Designing a minibinder for a CopY family transcriptional regulator

The target is a bacterial CopY family transcriptional regulator.

Target sequence: MSSEAKGLSRREREILEALYRLGRASAVEIREEMESPPSNTAVRTLLTILVDKGHVRFAQEGAKYIYEPVVPRDEMAKNVISGVVDTFFGGSIERVVATLVNSQESKLSDEQISRLEKIIEQAKREGK

Starting binder: NDDDDDELLLFVELVFKLLATLISATRRAVARDGSDASRRAFNAASEYFFFFYAFYRSQPRLRRRSRRLPRRFRLLYRFAFQ

Every structure and every verdict on binding here comes from computation, not experiment.

Design 1. Leu19Trp, in the binder's first helix, makes predicted binding much weaker. The leucine only brushes the target's Val84, whereas tryptophan lies against Val80, Ile81 and Val84. Hydrogen bonds from binder Ser24 and Tyr48 disappear, suggesting that the bulky ring disturbs the surrounding fit. The starting binder stays.

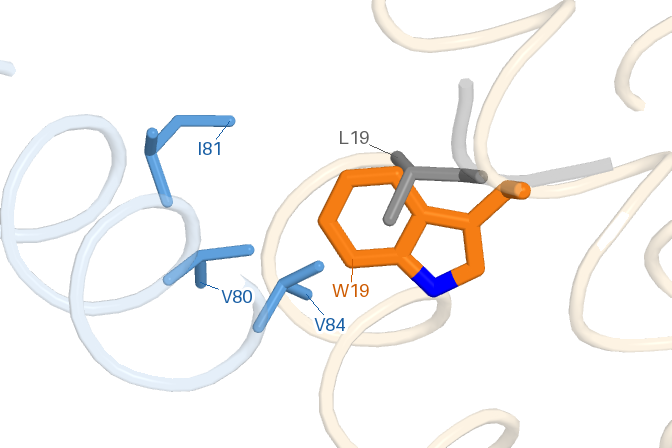
Leu19Trp beside target Val80, Ile81 and Val84, with the old side chain gray, the new one orange and target residues blue. The close-ups each come from a single predicted structure, whose polar contacts are dashed; the discussion ignores those that don't recur across predictions.

Design 2. Phe55Tyr and Arg57Glu, both in helix 2, leave the score about level with the start and are dropped. Tyrosine keeps phenylalanine's packing on target Met76 and Ala77. Glutamate gives up a salt bridge to target Glu17 but removes a positive charge near target Arg21, so those effects may cancel.

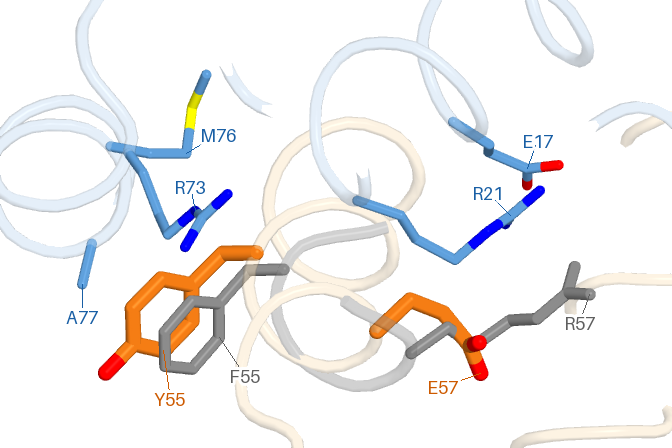
Phe55Tyr and Arg57Glu with target Glu17, Arg21, Arg73, Met76 and Ala77.

Design 3. Glu7Tyr in helix 1 and Arg72Asn in helix 4 are together expected neither to help nor to hurt. Position 7 trades a salt bridge with target Arg115 for packing on Ile119, while position 72 loses its faint touch on target Ser106. Neither mutation is kept.

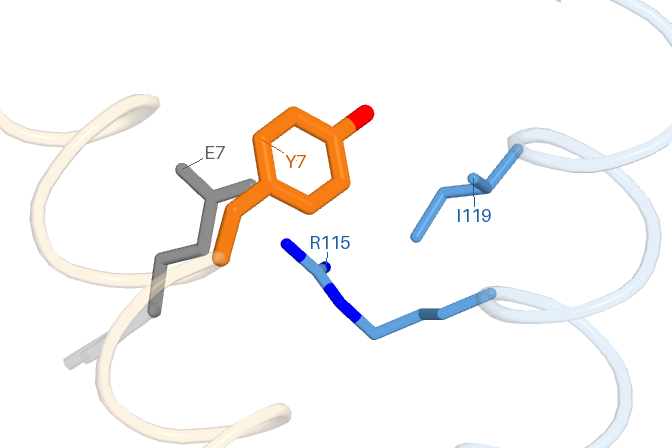
Glu7Tyr near target Arg115 and Ile119.

Design 4. Phe55Trp is superior to the start by the score and becomes the best design so far. The indole keeps the packing on target Met76 and Ala77 and also reaches Arg73. Covering more of this target helix plausibly outweighs the loss of binder Ser24's hydrogen bond to target Glu105.

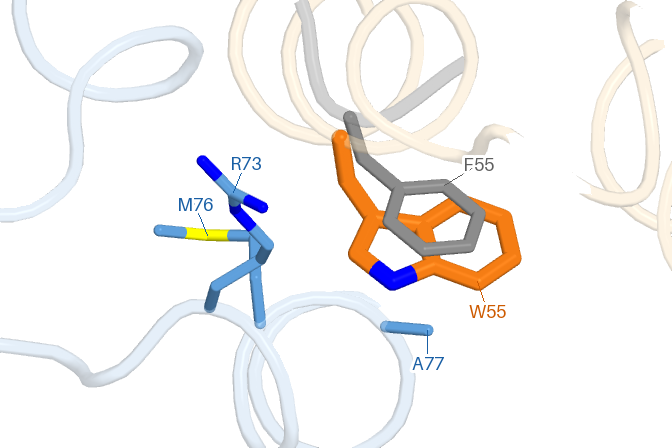
Phe55Trp alongside target Arg73, Met76 and Ala77.

Design 5. Glu47Trp, in helix 2, is expected to hurt and is discarded. Glutamate scarcely meets the target's Gly7 and Leu8, while tryptophan rests on the loop residues Leu8 and His55. Binder Leu18 loses touch with target Thr99, but the contacts offer no clear explanation for the decline.

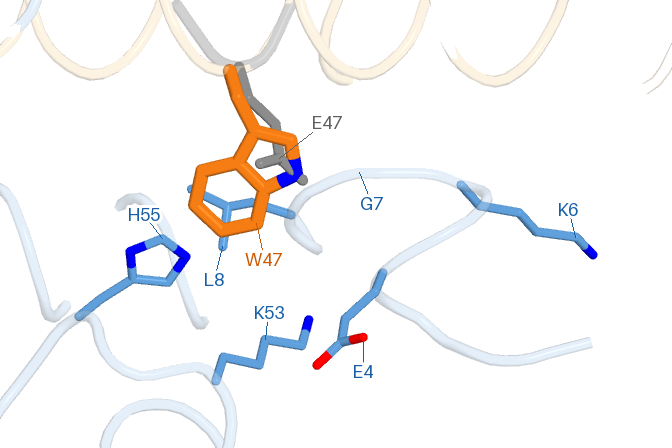
Glu47Trp among target Gly7, Leu8 and His55.

Design 6. With Leu10Phe and Thr21Ile, both in helix 1, predicted binding is stronger, and both are carried forward. Phenylalanine adds target Ile119 to leucine's contacts with Gln112, Arg115 and Leu116. Isoleucine replaces a hydrogen bond to target Ser103 with packing on Thr99 and Ser103. Elsewhere, binder Ser24 regains its bond to target Glu105, and binder Glu47 bonds to the backbone of target Leu8. Extra nonpolar coverage may explain the gain, though neither mutation can be credited alone.

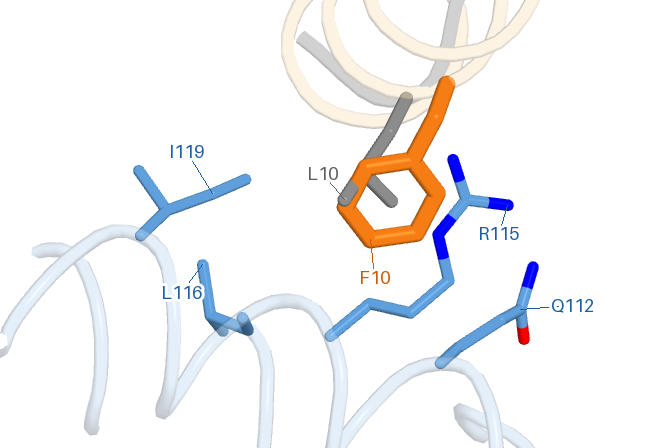
Leu10Phe against target Gln112, Arg115, Leu116 and Ile119.

Design 7. Phe81Trp, in helix 4, scores about the same as the best design so far and is left behind. Either ring packs on target Arg13, and the binder's backbone hydrogen-bonds to that arginine in both cases. The larger ring finds no new partner.

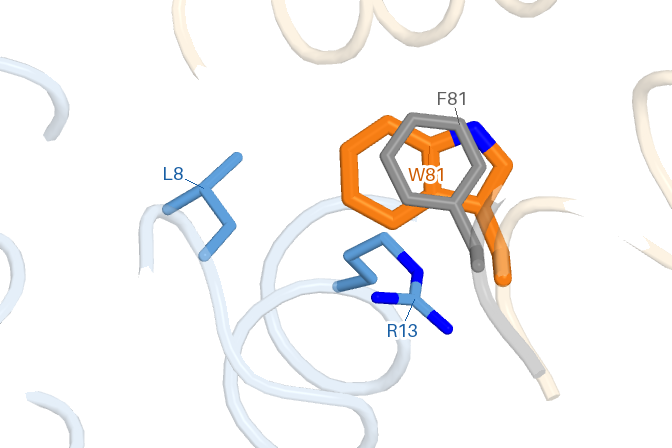
Phe81Trp near target Leu8 and Arg13.

Design 8. Predicted binding hardly moves with Ala41Val in helix 2, so alanine stays. Valine turns a glancing contact with target Phe88 into real packing, but binder Ala44 loses its own contact with that ring. One contact seems simply to replace another.

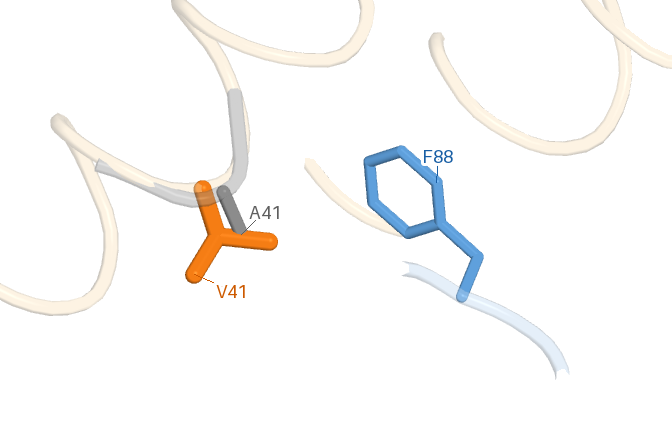
Ala41Val next to target Phe88.

Design 9. Ala44Leu, one turn farther along, is expected to make little difference and is not kept. Alanine sits against target Phe88, whereas the longer leucine meets Thr87. Binder Tyr48 loses its hydrogen bond to that threonine, perhaps offsetting the new packing.

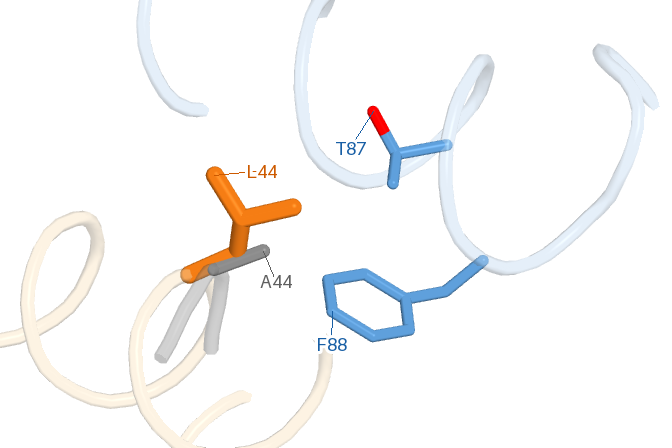
Ala44Leu with target Thr87 and Phe88.

Design 10. Asp6Trp, near the start of helix 1, is neither superior nor inferior by the score and is set aside. Both side chains only skim target Arg115. This position appears too peripheral for a large ring to matter.

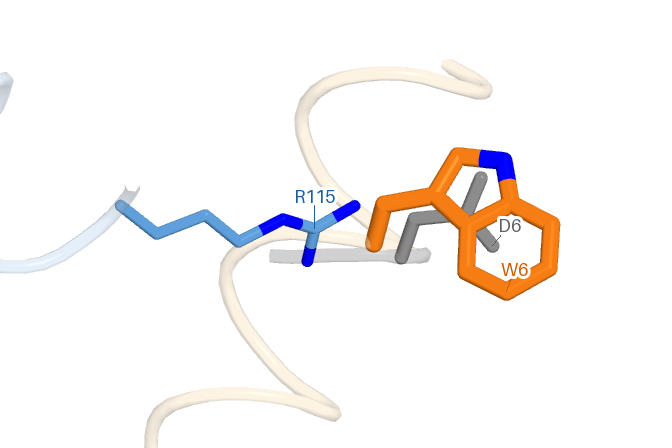
Asp6Trp near target Arg115.

Design 11. Ser24Gln, in helix 1, leaves predicted binding essentially unchanged, and serine remains. Serine hydrogen-bonds to Glu105 in a target loop, while glutamine finds no lasting partner. That bond apparently contributes little.

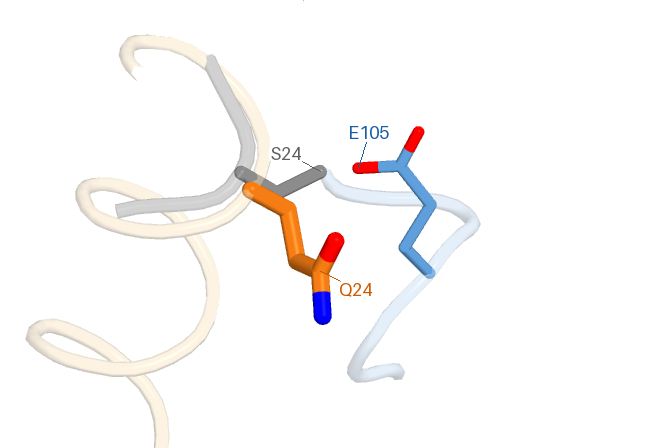
Ser24Gln beside target Glu105.

Design 12. Ala45Asn and Phe52His, both in helix 2, are expected to hurt badly and are rejected. Alanine had packed on target Phe88, and phenylalanine on Ala77 and Val80. Now the binder cannot be placed reliably at all. Polar groups probably suit these hydrophobic spots poorly, but either mutation could be responsible.

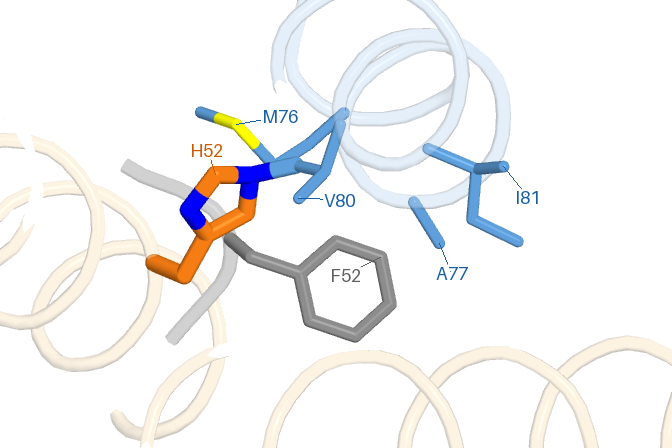
Phe52His with target Met76, Ala77, Val80 and Ile81.

Design 13. Phe50Met with Arg57Ser, both in helix 2, is inferior to the best design so far by the score, and the pair is dropped. Phenylalanine spans target Leu8, Arg13, Leu16 and Glu17, while methionine holds only Leu8 and Arg13. Serine cannot replace arginine's salt bridge to target Glu17. Since design 2 tolerates losing that bridge, the missing ring is a suspect, though its effect is not isolated.

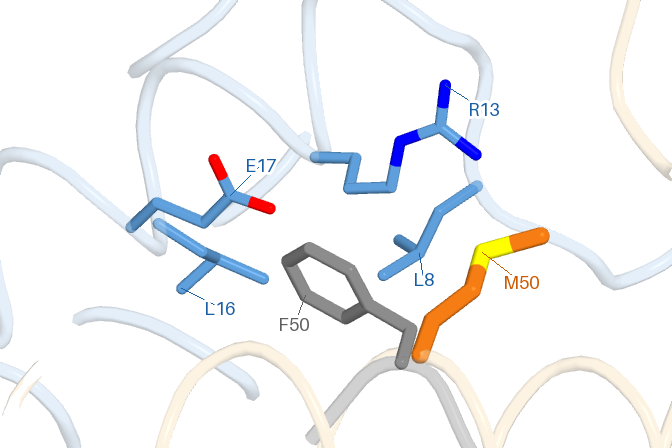
Phe50Met facing target Leu8, Arg13, Leu16 and Glu17.

Design 14. Predicted binding is far weaker with Leu22Tyr in helix 1, so leucine stays. Both residues pack on target Phe88 and Phe89, yet with tyrosine, binder Ser24, Glu47 and Tyr48 all lose hydrogen bonds to the target. The larger, hydroxyl-tipped ring may fit this greasy site only by shifting the binder.

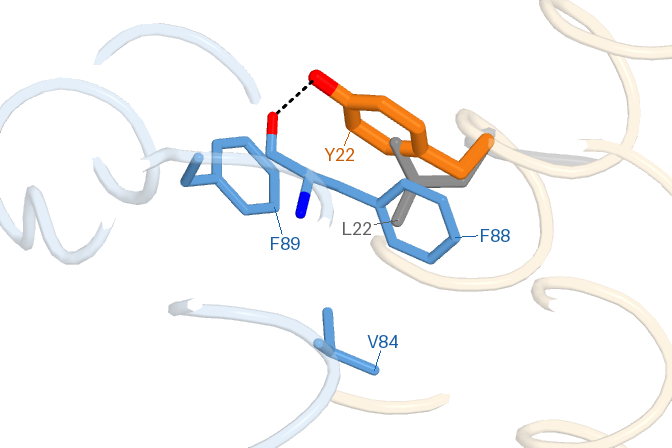
Leu22Tyr against target Val84, Phe88 and Phe89.

Design 15. Phe10Tyr, in helix 1, ties with the best design so far by the score and is not adopted. Tyrosine retains packing on target Gln112, Arg115 and Ile119 and hydrogen-bonds to the backbone of Gln112 and Leu116. Binder Ser24 and Glu47 lose bonds, and the hydroxyl brings no apparent net benefit.

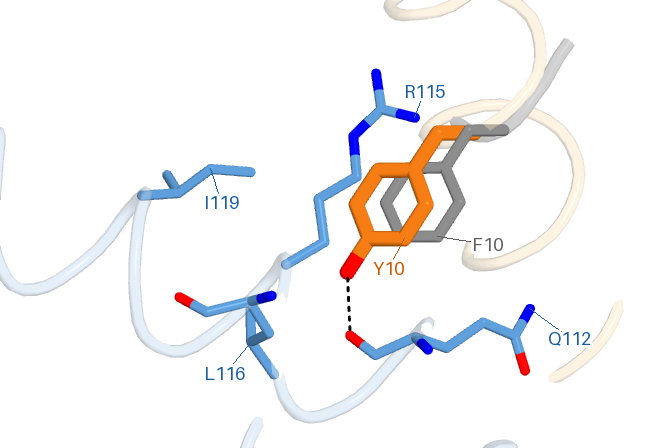
Phe10Tyr with target Gln112, Arg115, Leu116 and Ile119.

Design 16. Phe50Tyr, in helix 2, is expected to have little effect, and phenylalanine is retained. Tyrosine still packs on target Leu8 and Arg13, leaves Leu16, and hydrogen-bonds to Glu17 instead of packing on it. Binder Tyr77 loses its own bond to that glutamate, so the hydroxyl may merely take over an existing role.

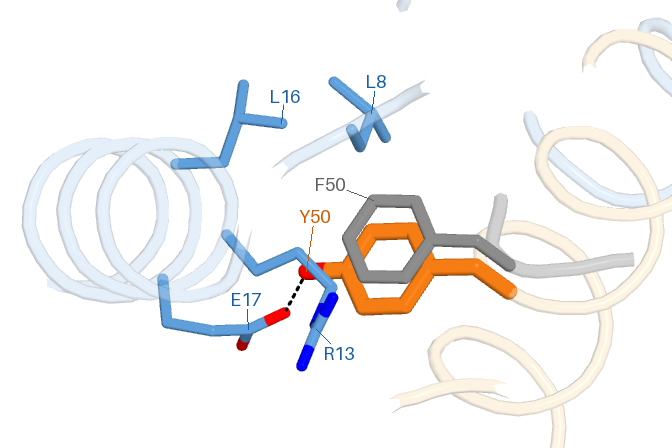
Phe50Tyr beside target Leu8, Arg13, Leu16 and Glu17.

Design 17. Leu18Tyr, in helix 1, is far inferior by the score and is discarded. Leucine nestles among target Phe89, Val96 and Leu100, but with tyrosine no dependable binding arrangement emerges. This hydrophobic pocket probably lacks room for the ring or a partner for its hydroxyl.

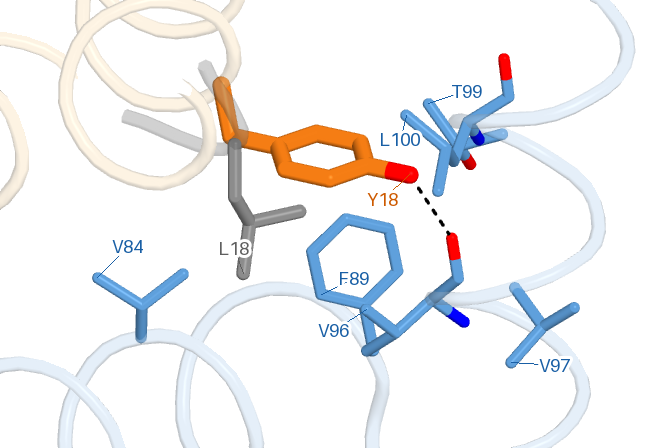
Leu18Tyr amid target Val84, Phe89, Val96 and Leu100.

Design 18. Glu47Pro and Phe52Ile, both in helix 2, make predicted binding much weaker and are dropped. Glutamate had packed on target Leu8 and bonded to its backbone, while phenylalanine covered target Ala77 and Val80. The binder's placement now becomes uncertain. Proline may disrupt the helix, and isoleucine may fill the ring's space poorly, but their effects cannot be separated.

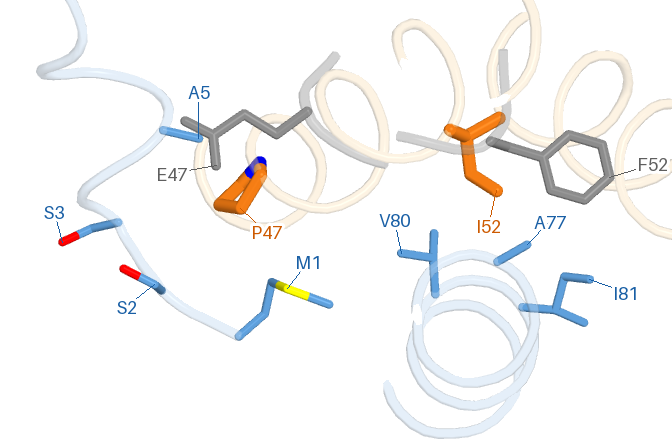
Glu47Pro and Phe52Ile with target Met1, Ala5, Ala77, Val80 and Ile81.

Design 19. Glu13Asp, in helix 1, is expected to help and is kept. Glutamate has no persistent target partner, whereas aspartate hydrogen-bonds to target Gln112, and binder Lys17 gains a bond to the same glutamine. The shorter side chain may position its carboxylate better, outweighing hydrogen bonds lost by binder Ser24, Tyr77 and Phe81.

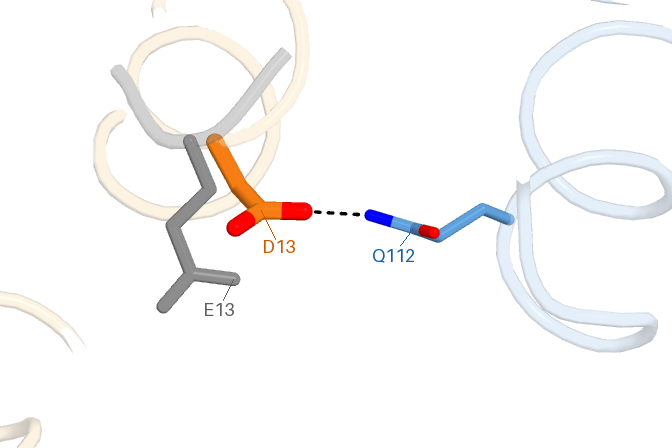
Glu13Asp next to target Gln112.

Design 19 is the best overall, carrying Leu10Phe, Glu13Asp, Thr21Ile and Phe55Trp. Its predicted binding is much stronger than the starting binder's, and its interface is modelled with confidence.

Final binder: NDDDDDELLFFVDLVFKLLAILISATRRAVARDGSDASRRAFNAASEYFFFFYAWYRSQPRLRRRSRRLPRRFRLLYRFAFQ

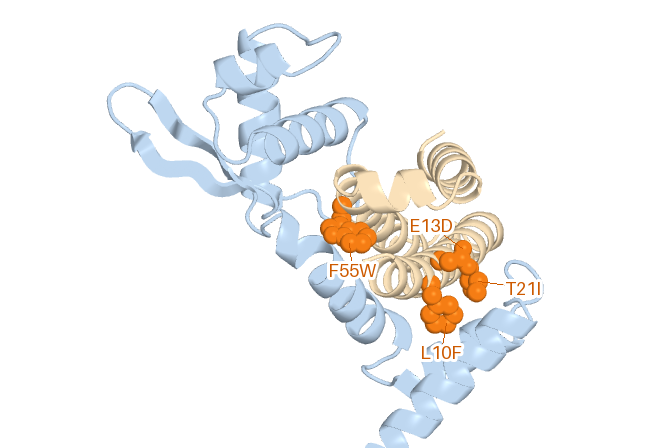
The final complex, with the target pale blue, the binder pale orange and side chains that differ from the start as orange spheres.

The predictions favor a snug hydrophobic core. On binder helix 1, that means leucine at 18, against target Val84, Phe89, Val96 and Leu100, and at 22, against target Phe88 and Phe89. Nearby, they favor phenylalanine or tyrosine at binder position 10 together with isoleucine at 21, plus aspartate at 13 to bond with target Gln112.

Binder helix 2 supplies an aromatic face. Its Tyr48 lies along the target helix from Val80 to Phe88, Phe50 and Phe51 cover target Leu8 and Leu16, and Phe52 meets target Ala77 and Val80. Tyrosine also serves at binder position 50, while 55 does best with tryptophan over target Met76 and Ala77.

The predictions argue against large aromatics at binder positions 18, 19, 22 and 47. Replacing Phe50 with methionine, replacing Phe52, or introducing Asn45 or Pro47 also looks risky, although these appear only in paired mutations. Extra bulk at binder positions 6, 41, 44 and 81 brings no predicted gain.